Interviewer: An aspartate sits in a loop just past a helix of our target, a carrier domain-containing protein, and offers its negative charge to a nanobody binder.

The target's sequence is: MSKETFLANFLSVTDFQNPVEVTMDTLLKDLPEWDSLAALGVIIMFDTEYGQTITGDDLSKAKSVGDLYQMLRH

The starting nanobody is: EVQLVESGGGLVQAGGSLGLSCSASGLTVSKQNMGWYRQAPGKQREFVARIYSVGFLVYADTVKGRFTISRDNAKNTVYLQMNSLKPEDTAVYYCSSGSPALGKYWGQGTLVTVSS

Structure prediction before any mutation:
Amino acid sequence: MSKETFLANFLSVTDFQNPVEVTMDTLLKDLPEWDSLAALGVIIMFDTEYGQTITGDDLSKAKSVGDLYQMLRH
Amino acid sequence: EVQLVESGGGLVQAGGSLGLSCSASGLTVSKQNMGWYRQAPGKQREFVARIYSVGFLVYADTVKGRFTISRDNAKNTVYLQMNSLKPEDTAVYYCSSGSPALGKYWGQGTLVTVSS
Repeated sequence: MSKETFLANFLSVTDFQNPVEVTMDTLLKDLPEWDSLAALGVIIMFDTEYGQTITGDDLSKAKSVGDLYQMLRH
Repeated sequence: EVQLVESGGGLVQAGGSLGLSCSASGLTVSKQNMGWYRQAPGKQREFVARIYSVGFLVYADTVKGRFTISRDNAKNTVYLQMNSLKPEDTAVYYCSSGSPALGKYWGQGTLVTVSS
């Protein structure tokens, strides 16, 4: 799985109003617009882009964007 | 060039209904995540509704059950049907798009005024 593609998909589905640079080390809590709507976007991304169902509980365990990336199945 | 053009704004009495349209050019609405945001005077722009490219719908809690987002792929247009309007819904409403390839785009907005 491409890290670059994952980061692009992440920014697309979270739909932040303001531009933000995101890396695998970026903490979710440090994103100014991270909220429950952004989290729902991520759940949708896993299903639609990666064919993987995750729960809100699964998502709550992630601290960084890289933690989300590591949740992907091979 | 990407353009998003909102229309349908106006003055409406509380409890009334109003339909907004967003005509898109330079992008295909079915291939993008499309959304509506609003900004009241003196406030920050806030999320209203989103339709994901795959058809999934998301709404802000303040509008659930009253507003409906939809799209017509043949007309390349996104809609926001607003029912049971309240004075606090008064705002400039913006259509938006987001895509990894195209970036984030905004329309110029359409004013909705809800009088009591």

How do the two meet?

Designer: Every structure here is computed rather than measured, as is every verdict on whether a change strengthens, weakens or maintains binding. Numbering runs sequentially along each chain, with no antibody scheme.

That aspartate is the target's Asp15. It forms salt bridges with the binder's Arg50 and Lys104 and hydrogen bonds with its Tyr37. The target's Gln17 lies against the nanobody framework, while the binding loops, or CDRs, reach helical surface around the target's Ser12 and Ile44. Each trial alters the best design so far, which we call the template.

Interviewer: What happens with tryptophan in place of Arg50?

Designer: This CDR2 arginine lies against the target's Asp15 and pairs with its charge. The variant underperforms in silico, and the prediction cannot place it reliably on the target. A bulky, neutral ring probably makes a poor substitute for a flexible, positive partner to the aspartate.

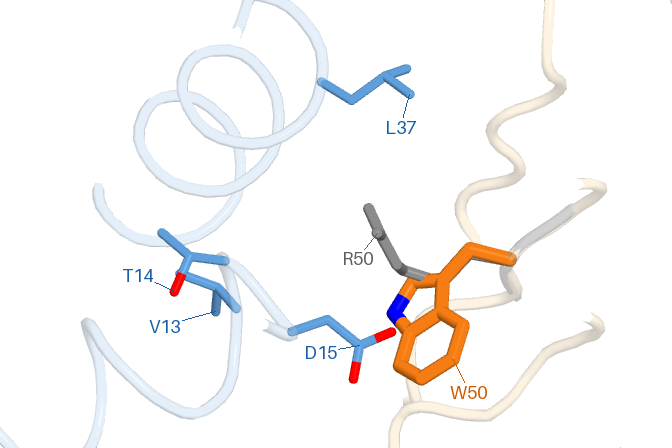
Tryptophan (orange) in place of Arg50 (gray), overlaid on the template's pose, with the target's Val13, Thr14, Asp15 and Leu37 in blue. The close-ups each come from a single predicted structure, whose polar contacts are dashed; the text follows the consensus of the predictions, so the two can differ.

Interviewer: And asparagine in place of Val54?

Designer: Val54, also in CDR2, rests on the target's Thr48. Asparagine comes out behind in the prediction, with no dependable binding arrangement. Its amide reaches farther than valine does and may fit poorly against this helix.

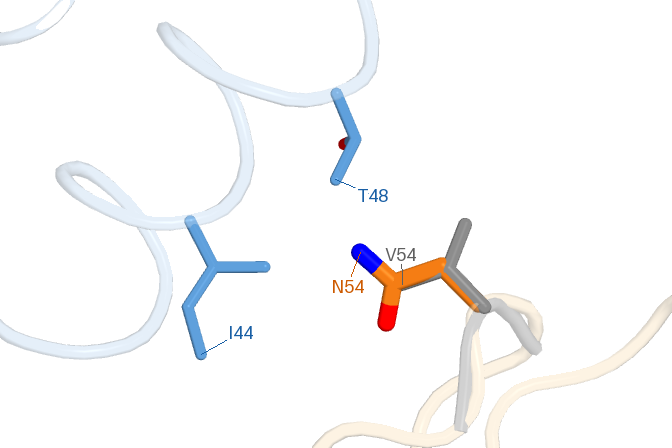
Asparagine in place of Val54, overlaid on the template's pose, with the target's Ile44 and Thr48.

Interviewer: In CDR1, what about lysine in place of Asn33?

Designer: Asn33 hydrogen bonds to both the backbone and the side chain of the target's Ser12. The calculation disfavors lysine and leaves the complex uncertain. A short amide can donate and accept hydrogen bonds at close range, which a long, charged side chain is unlikely to reproduce.

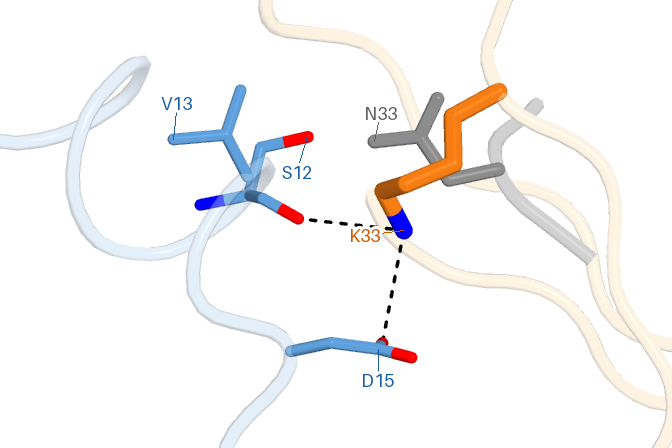
Lysine in place of Asn33, with the target's Ser12, Val13 and Asp15.

Interviewer: How does phenylalanine in place of Tyr52 fare?

Designer: This CDR2 tyrosine nestles against the target's Val13 and Ile44 and hydrogen bonds to the Val13 backbone. The change is expected to hurt, and no trustworthy pose emerges. Phenylalanine keeps the ring and lacks only the hydroxyl, which suggests that the hydrogen bond matters.

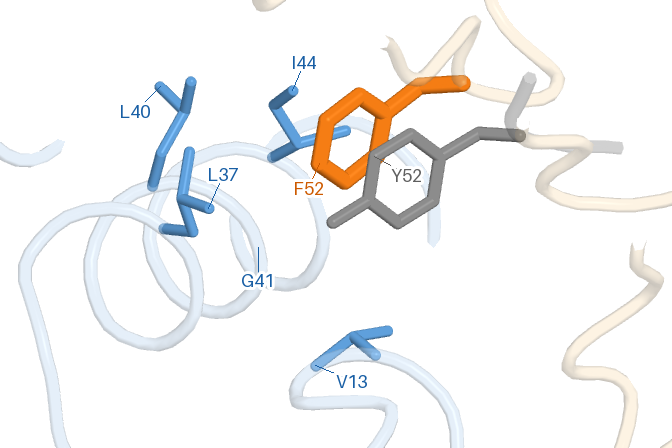
Phenylalanine in place of Tyr52, with the target's Val13, Leu37, Leu40, Gly41 and Ile44.

Interviewer: What about leucine in place of Val54?

Designer: The template still has valine against the target's Thr48. Leucine underperforms it in silico, and its contacts cannot be read with confidence. Leucine and asparagine differ in polarity but both extend beyond valine, so size may be their shared problem.

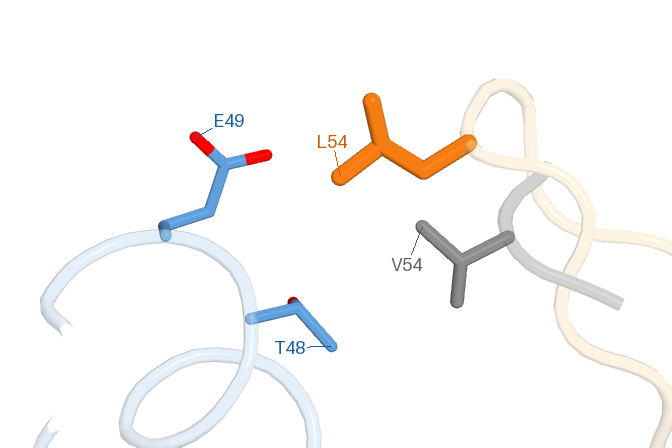
Leucine in place of Val54, with the target's Thr48 and Glu49.

Interviewer: And tryptophan in place of Phe56?

Designer: Phe56, in CDR2, makes a hydrophobic contact with the target's Ile44. Tryptophan is disfavored by the calculation. The binder's placement becomes doubtful, perhaps because the larger double ring is hard to accommodate beside that helix.

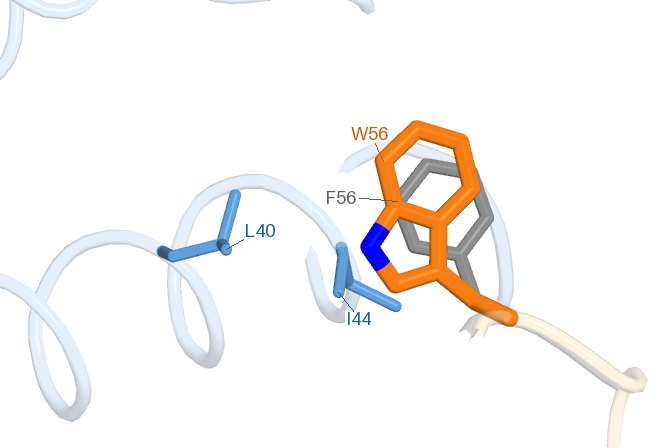
Tryptophan in place of Phe56, overlaid on the template's pose, with the target's Leu40 and Ile44.

Interviewer: In CDR3, what does leucine in place of Gly98 do?

Designer: Gly98 only grazes the target's Ser12 and Asp15. Leucine comes out behind in the prediction, so the starting design remains the template. There is no reliable pose to inspect, but a large, greasy side chain could crowd this polar spot.

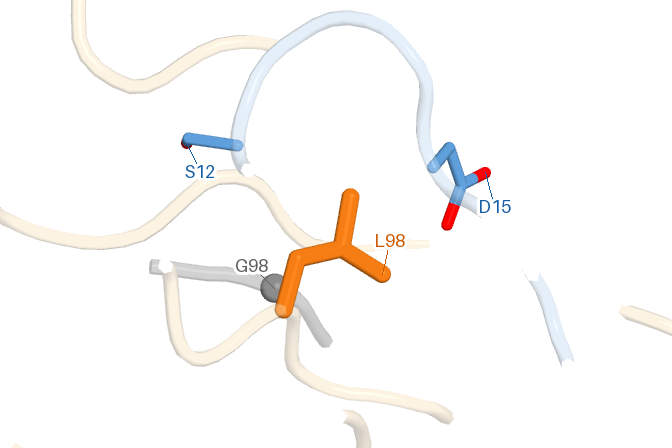
Leucine in place of Gly98, with the target's Ser12 and Asp15.

Interviewer: What about isoleucine in place of Phe56?

Designer: The ring being replaced leans on the target's Ile44. Isoleucine outperforms it in silico, and this variant becomes the template. The contact with Ile44 persists. Taken with the tryptophan result, this suggests that a compact hydrophobic group suits the spot and aromaticity is unnecessary.

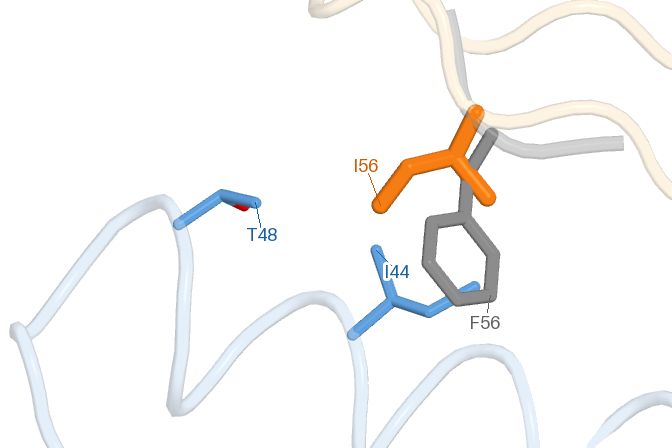
Isoleucine in place of Phe56, with the target's Ile44 and Thr48.

Interviewer: And serine in place of Val54?

Designer: Valine's partner is again the target's Thr48. Serine comes out ahead in the prediction and joins Ile56 in the template. It only brushes Thr48, so added contact does not explain the gain. Across the three replacements here, a preference for a small side chain is the simplest reading.

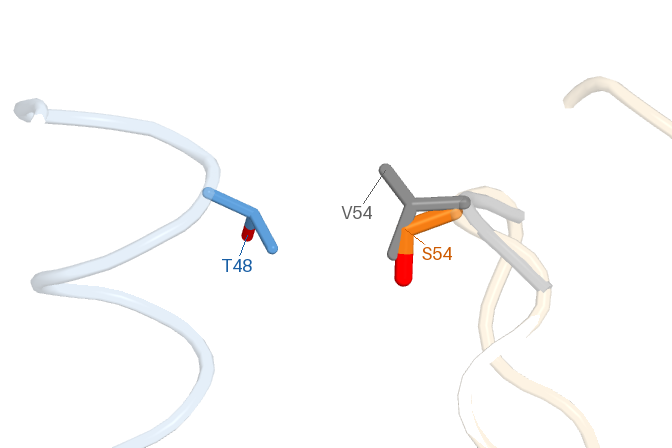
Serine in place of Val54, with the target's Thr48.

Interviewer: How does leucine in place of Pro100 compare?

Designer: In the current template, this CDR3 proline sits against the target's Leu11 and Ser12. Leucine is expected to hurt and is not kept. It finds no lasting contact with the target. Proline restricts the backbone, so it may hold the loop in a shape that meets the helix.

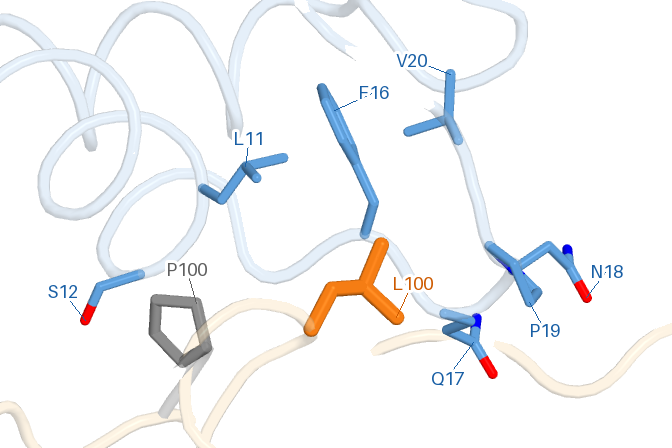
Leucine in place of Pro100, with the target's Leu11, Ser12 and Phe16 through Val20.

Interviewer: What happens with serine in place of Gly98?

Designer: At this stage the glycine's backbone hydrogen bonds to the target's Ser12. Serine is strongly favored by the calculation and enters the template. It hydrogen bonds to the backbone of Ser12. Elsewhere, the binder's Ser54 settles against the target's Thr48 and its Pro100 reaches the target's Asn9, while its Lys104 loses contact with the target's Gln17. A small polar residue plausibly fits where leucine does not, and may adjust how the whole binder sits.

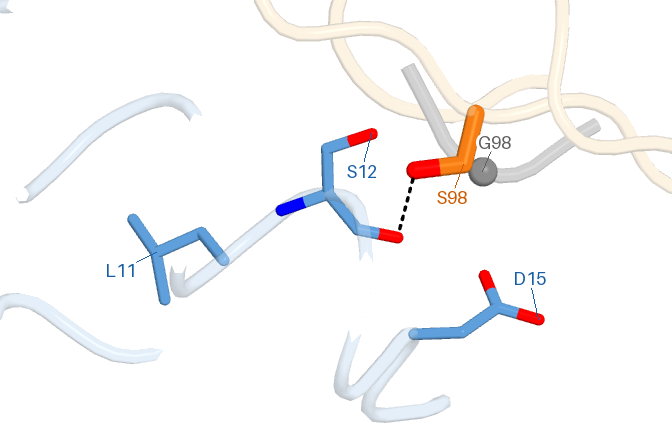
Serine in place of Gly98, with the target's Leu11, Ser12 and Asp15.

Interviewer: And valine in place of Ala101?

Designer: Ala101, in CDR3, has no consistent contact with the target. The prediction is essentially level, and the template keeps alanine. Valine does not engage the target either, which probably explains why the extra bulk makes little difference.

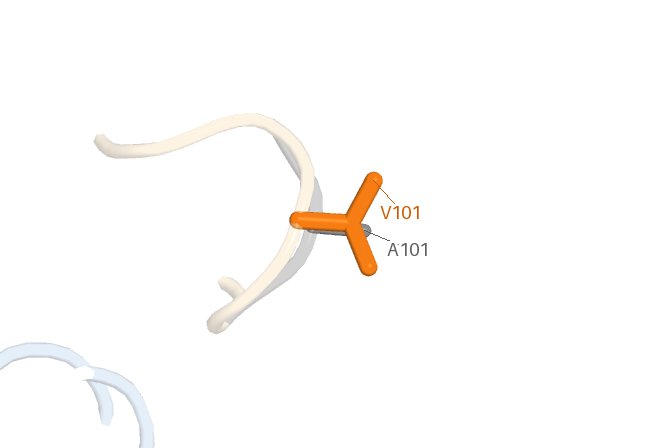
Valine in place of Ala101, with no target residue near enough to be drawn.

Interviewer: What about asparagine in place of Lys104?

Designer: This CDR3 lysine forms a salt bridge with the target's Asp15 and now lies along its Phe16. Asparagine comes out far behind in the prediction. It hardly reaches either residue. The binder's Asn33 also loses its bond to the target's Ser12 side chain, and its Arg50 fits less closely against Asp15. Lysine's charge and reach both seem to support this region.

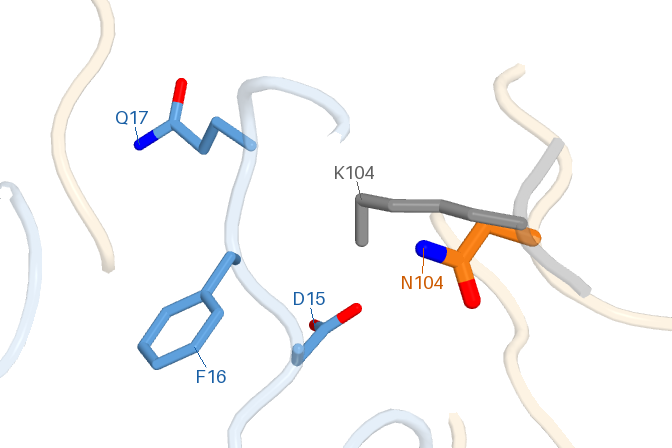
Asparagine in place of Lys104, with the target's Asp15, Phe16 and Gln17.

Interviewer: How does tyrosine in place of Pro100 fare?

Designer: The proline now touches the target's Ala8, Asn9 and Ser12. Tyrosine underperforms by a wide margin in silico. It retains only the Ala8 contact, and the binder's Asn33 again loses its bond to the Ser12 side chain. As with leucine, a larger residue seems unable to replace the close fit of proline's rigid ring.

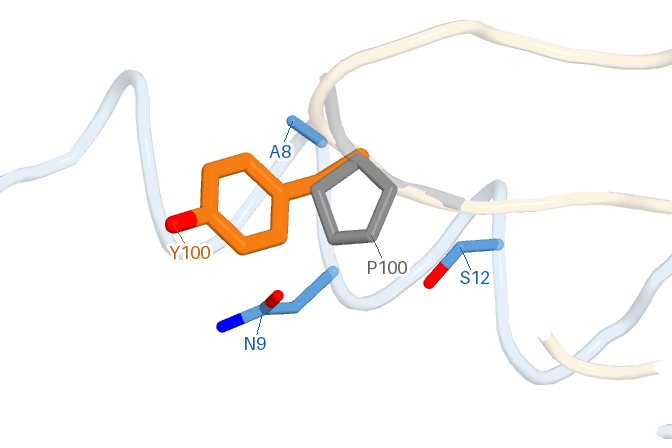
Tyrosine in place of Pro100, with the target's Ala8, Asn9 and Ser12.

Interviewer: What does valine in place of Tyr52 do?

Designer: The tyrosine still spans the target's Val13 and Ile44 and bonds to the Val13 backbone. The calculation heavily disfavors valine and gives no convincing placement. Valine is probably too short to bridge those residues, and it has no hydroxyl.

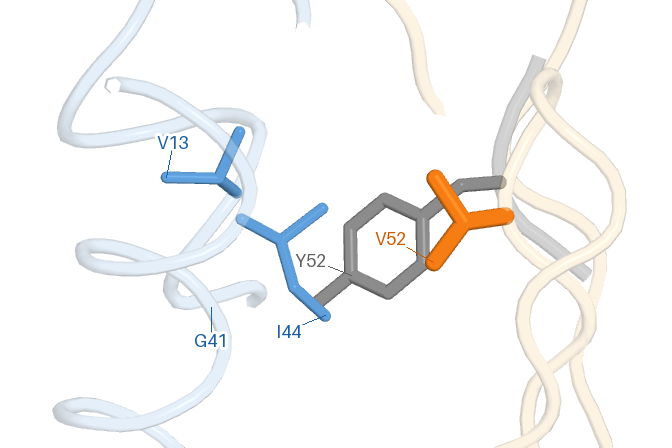
Valine in place of Tyr52, with the target's Val13, Gly41 and Ile44.

Interviewer: And leucine in place of Tyr52?

Designer: The same contacts with the target's Val13 and Ile44 are involved. Leucine, too, is expected to hurt greatly, and its pose is unresolved. With phenylalanine, valine and leucine all behind, hydrophobicity alone appears insufficient. The site likely needs a ring that also delivers a hydroxyl to the target's backbone.

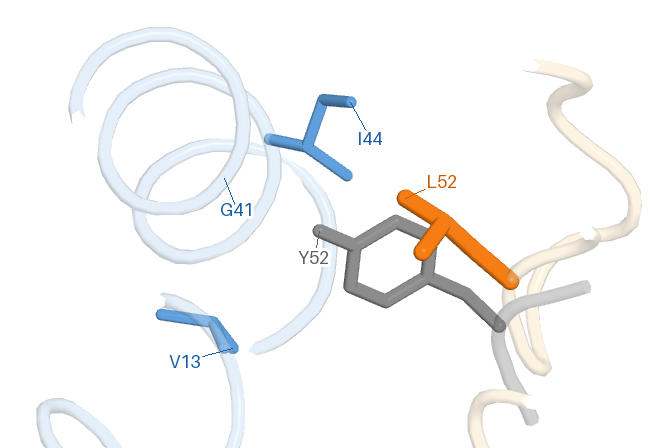
Leucine in place of Tyr52, with the target's Val13, Gly41 and Ile44.

Interviewer: What about phenylalanine in place of Asn33?

Designer: In the template, Asn33 bonds to the backbone and side chain of the target's Ser12. Phenylalanine falls far behind in the prediction. Its ring lies against the target's Ser12 and Val13 but cannot make those bonds. The binder's Tyr52 loses both its packing and its hydrogen bond with Val13, and its Arg45 loses a hydrogen bond to the target's Gln17. The ring seems to gain its contact by displacing more useful ones.

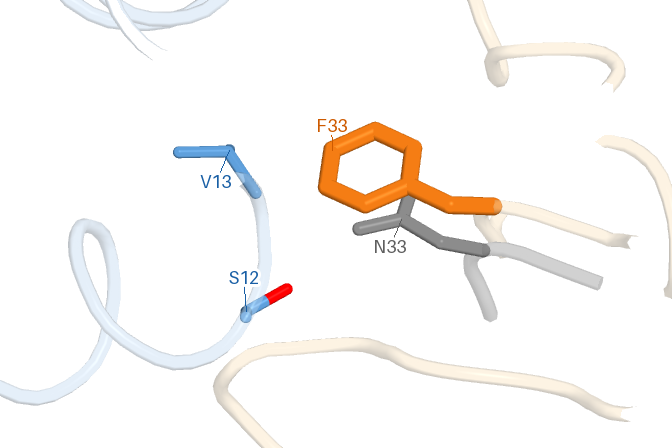
Phenylalanine in place of Asn33, with the target's Ser12 and Val13.

Interviewer: What happens with arginine in place of Ser96?

Designer: Ser96, at the base of CDR3, makes only glancing contact with the target's Asp15. Arginine is strongly disfavored by the calculation. It does press against Asp15, form a salt bridge with it and hydrogen bond to the backbone of the target's Phe16. However, the binder's Lys104 loses its own salt bridge, while gaining packing on Asp15 and a bond to the Phe16 backbone. The contacts do not clearly explain so large a drop, though another positive charge may crowd an aspartate that already has partners.

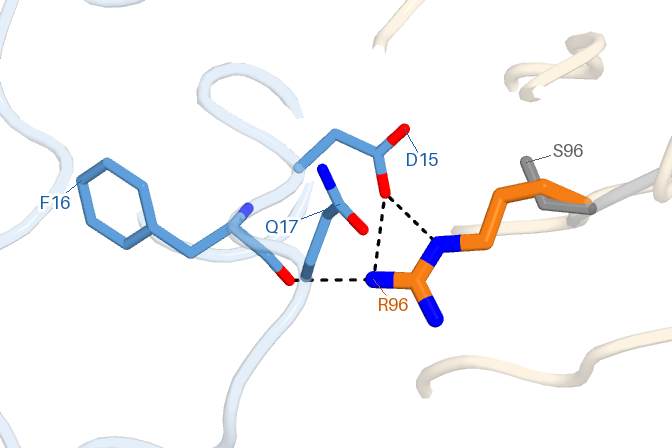
Arginine in place of Ser96, with the target's Asp15, Phe16 and Gln17.

Interviewer: And leucine in place of Ser99?

Designer: This CDR3 serine just skims the target's Ser12. Leucine greatly underperforms in silico. Its own contact is equally faint, but its neighbors shift. The binder's Ser98 trades its bond to the Ser12 backbone for one made through its own backbone, and also rests on Ser12 and bonds to the target's Asp15. The binder's Pro100 loses the target's Asn9. The cost may come from reshaping the loop.

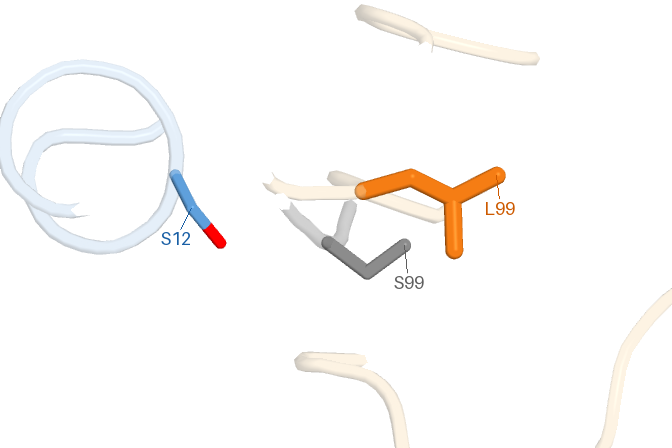
Leucine in place of Ser99, with the target's Ser12.

Interviewer: Which design stands as the best overall?

Designer: It carries serine in place of Val54, isoleucine in place of Phe56 and serine in place of Gly98. It comes out far ahead of the starting nanobody in the prediction, and its interface is modelled with confidence.

Its sequence is: EVQLVESGGGLVQAGGSLGLSCSASGLTVSKQNMGWYRQAPGKQREFVARIYSSGILVYADTVKGRFTISRDNAKNTVYLQMNSLKPEDTAVYYCSSSSPALGKYWGQGTLVTVSS

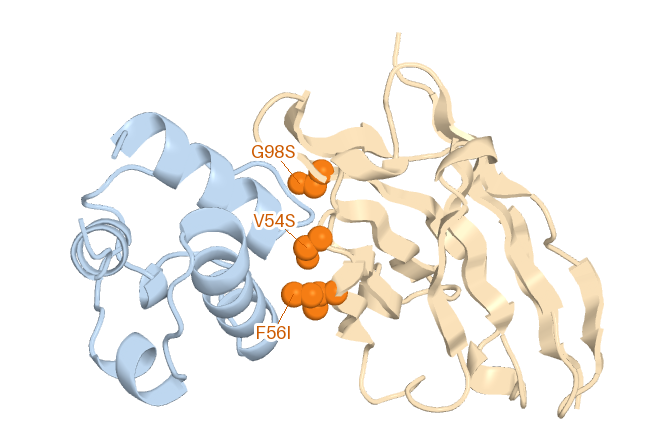
The whole final complex, with the target pale blue, the binder pale orange and the changed side chains, Ser54, Ile56 and Ser98, as orange spheres.

Interviewer: So what does this target want from a binder?

Designer: At the target's loop, the predictions favor long, positive side chains at binder positions 50 and 104 to pair with Asp15. The framework's Tyr37, Arg45 and Trp106 meet the target's Gln17, although no trial tests them.

Around the target's Ser12 and Val13, they favor well-placed hydrogen bonds to the backbone, supplied by the binder's Asn33, Tyr52 and Ser98, with its compact Pro100 against the same helix.

Along the target's Ile44 and Thr48, they favor modest size: a hydrophobic isoleucine at binder position 56 and a small serine at 54. The binder's Phe47 and Val58, also untested, cover the target's Leu37 and Leu40.

The calculations argue against removing the hydroxyl of the binder's Tyr52, giving up either positive partner of the aspartate, or adding an arginine at position 96. They also disfavor bulky replacements at binder positions 33, 54, 98, 99 and 100, and a larger ring at 56. On this surface, a side chain that makes new contacts can still be expected to hurt if it disturbs those around it.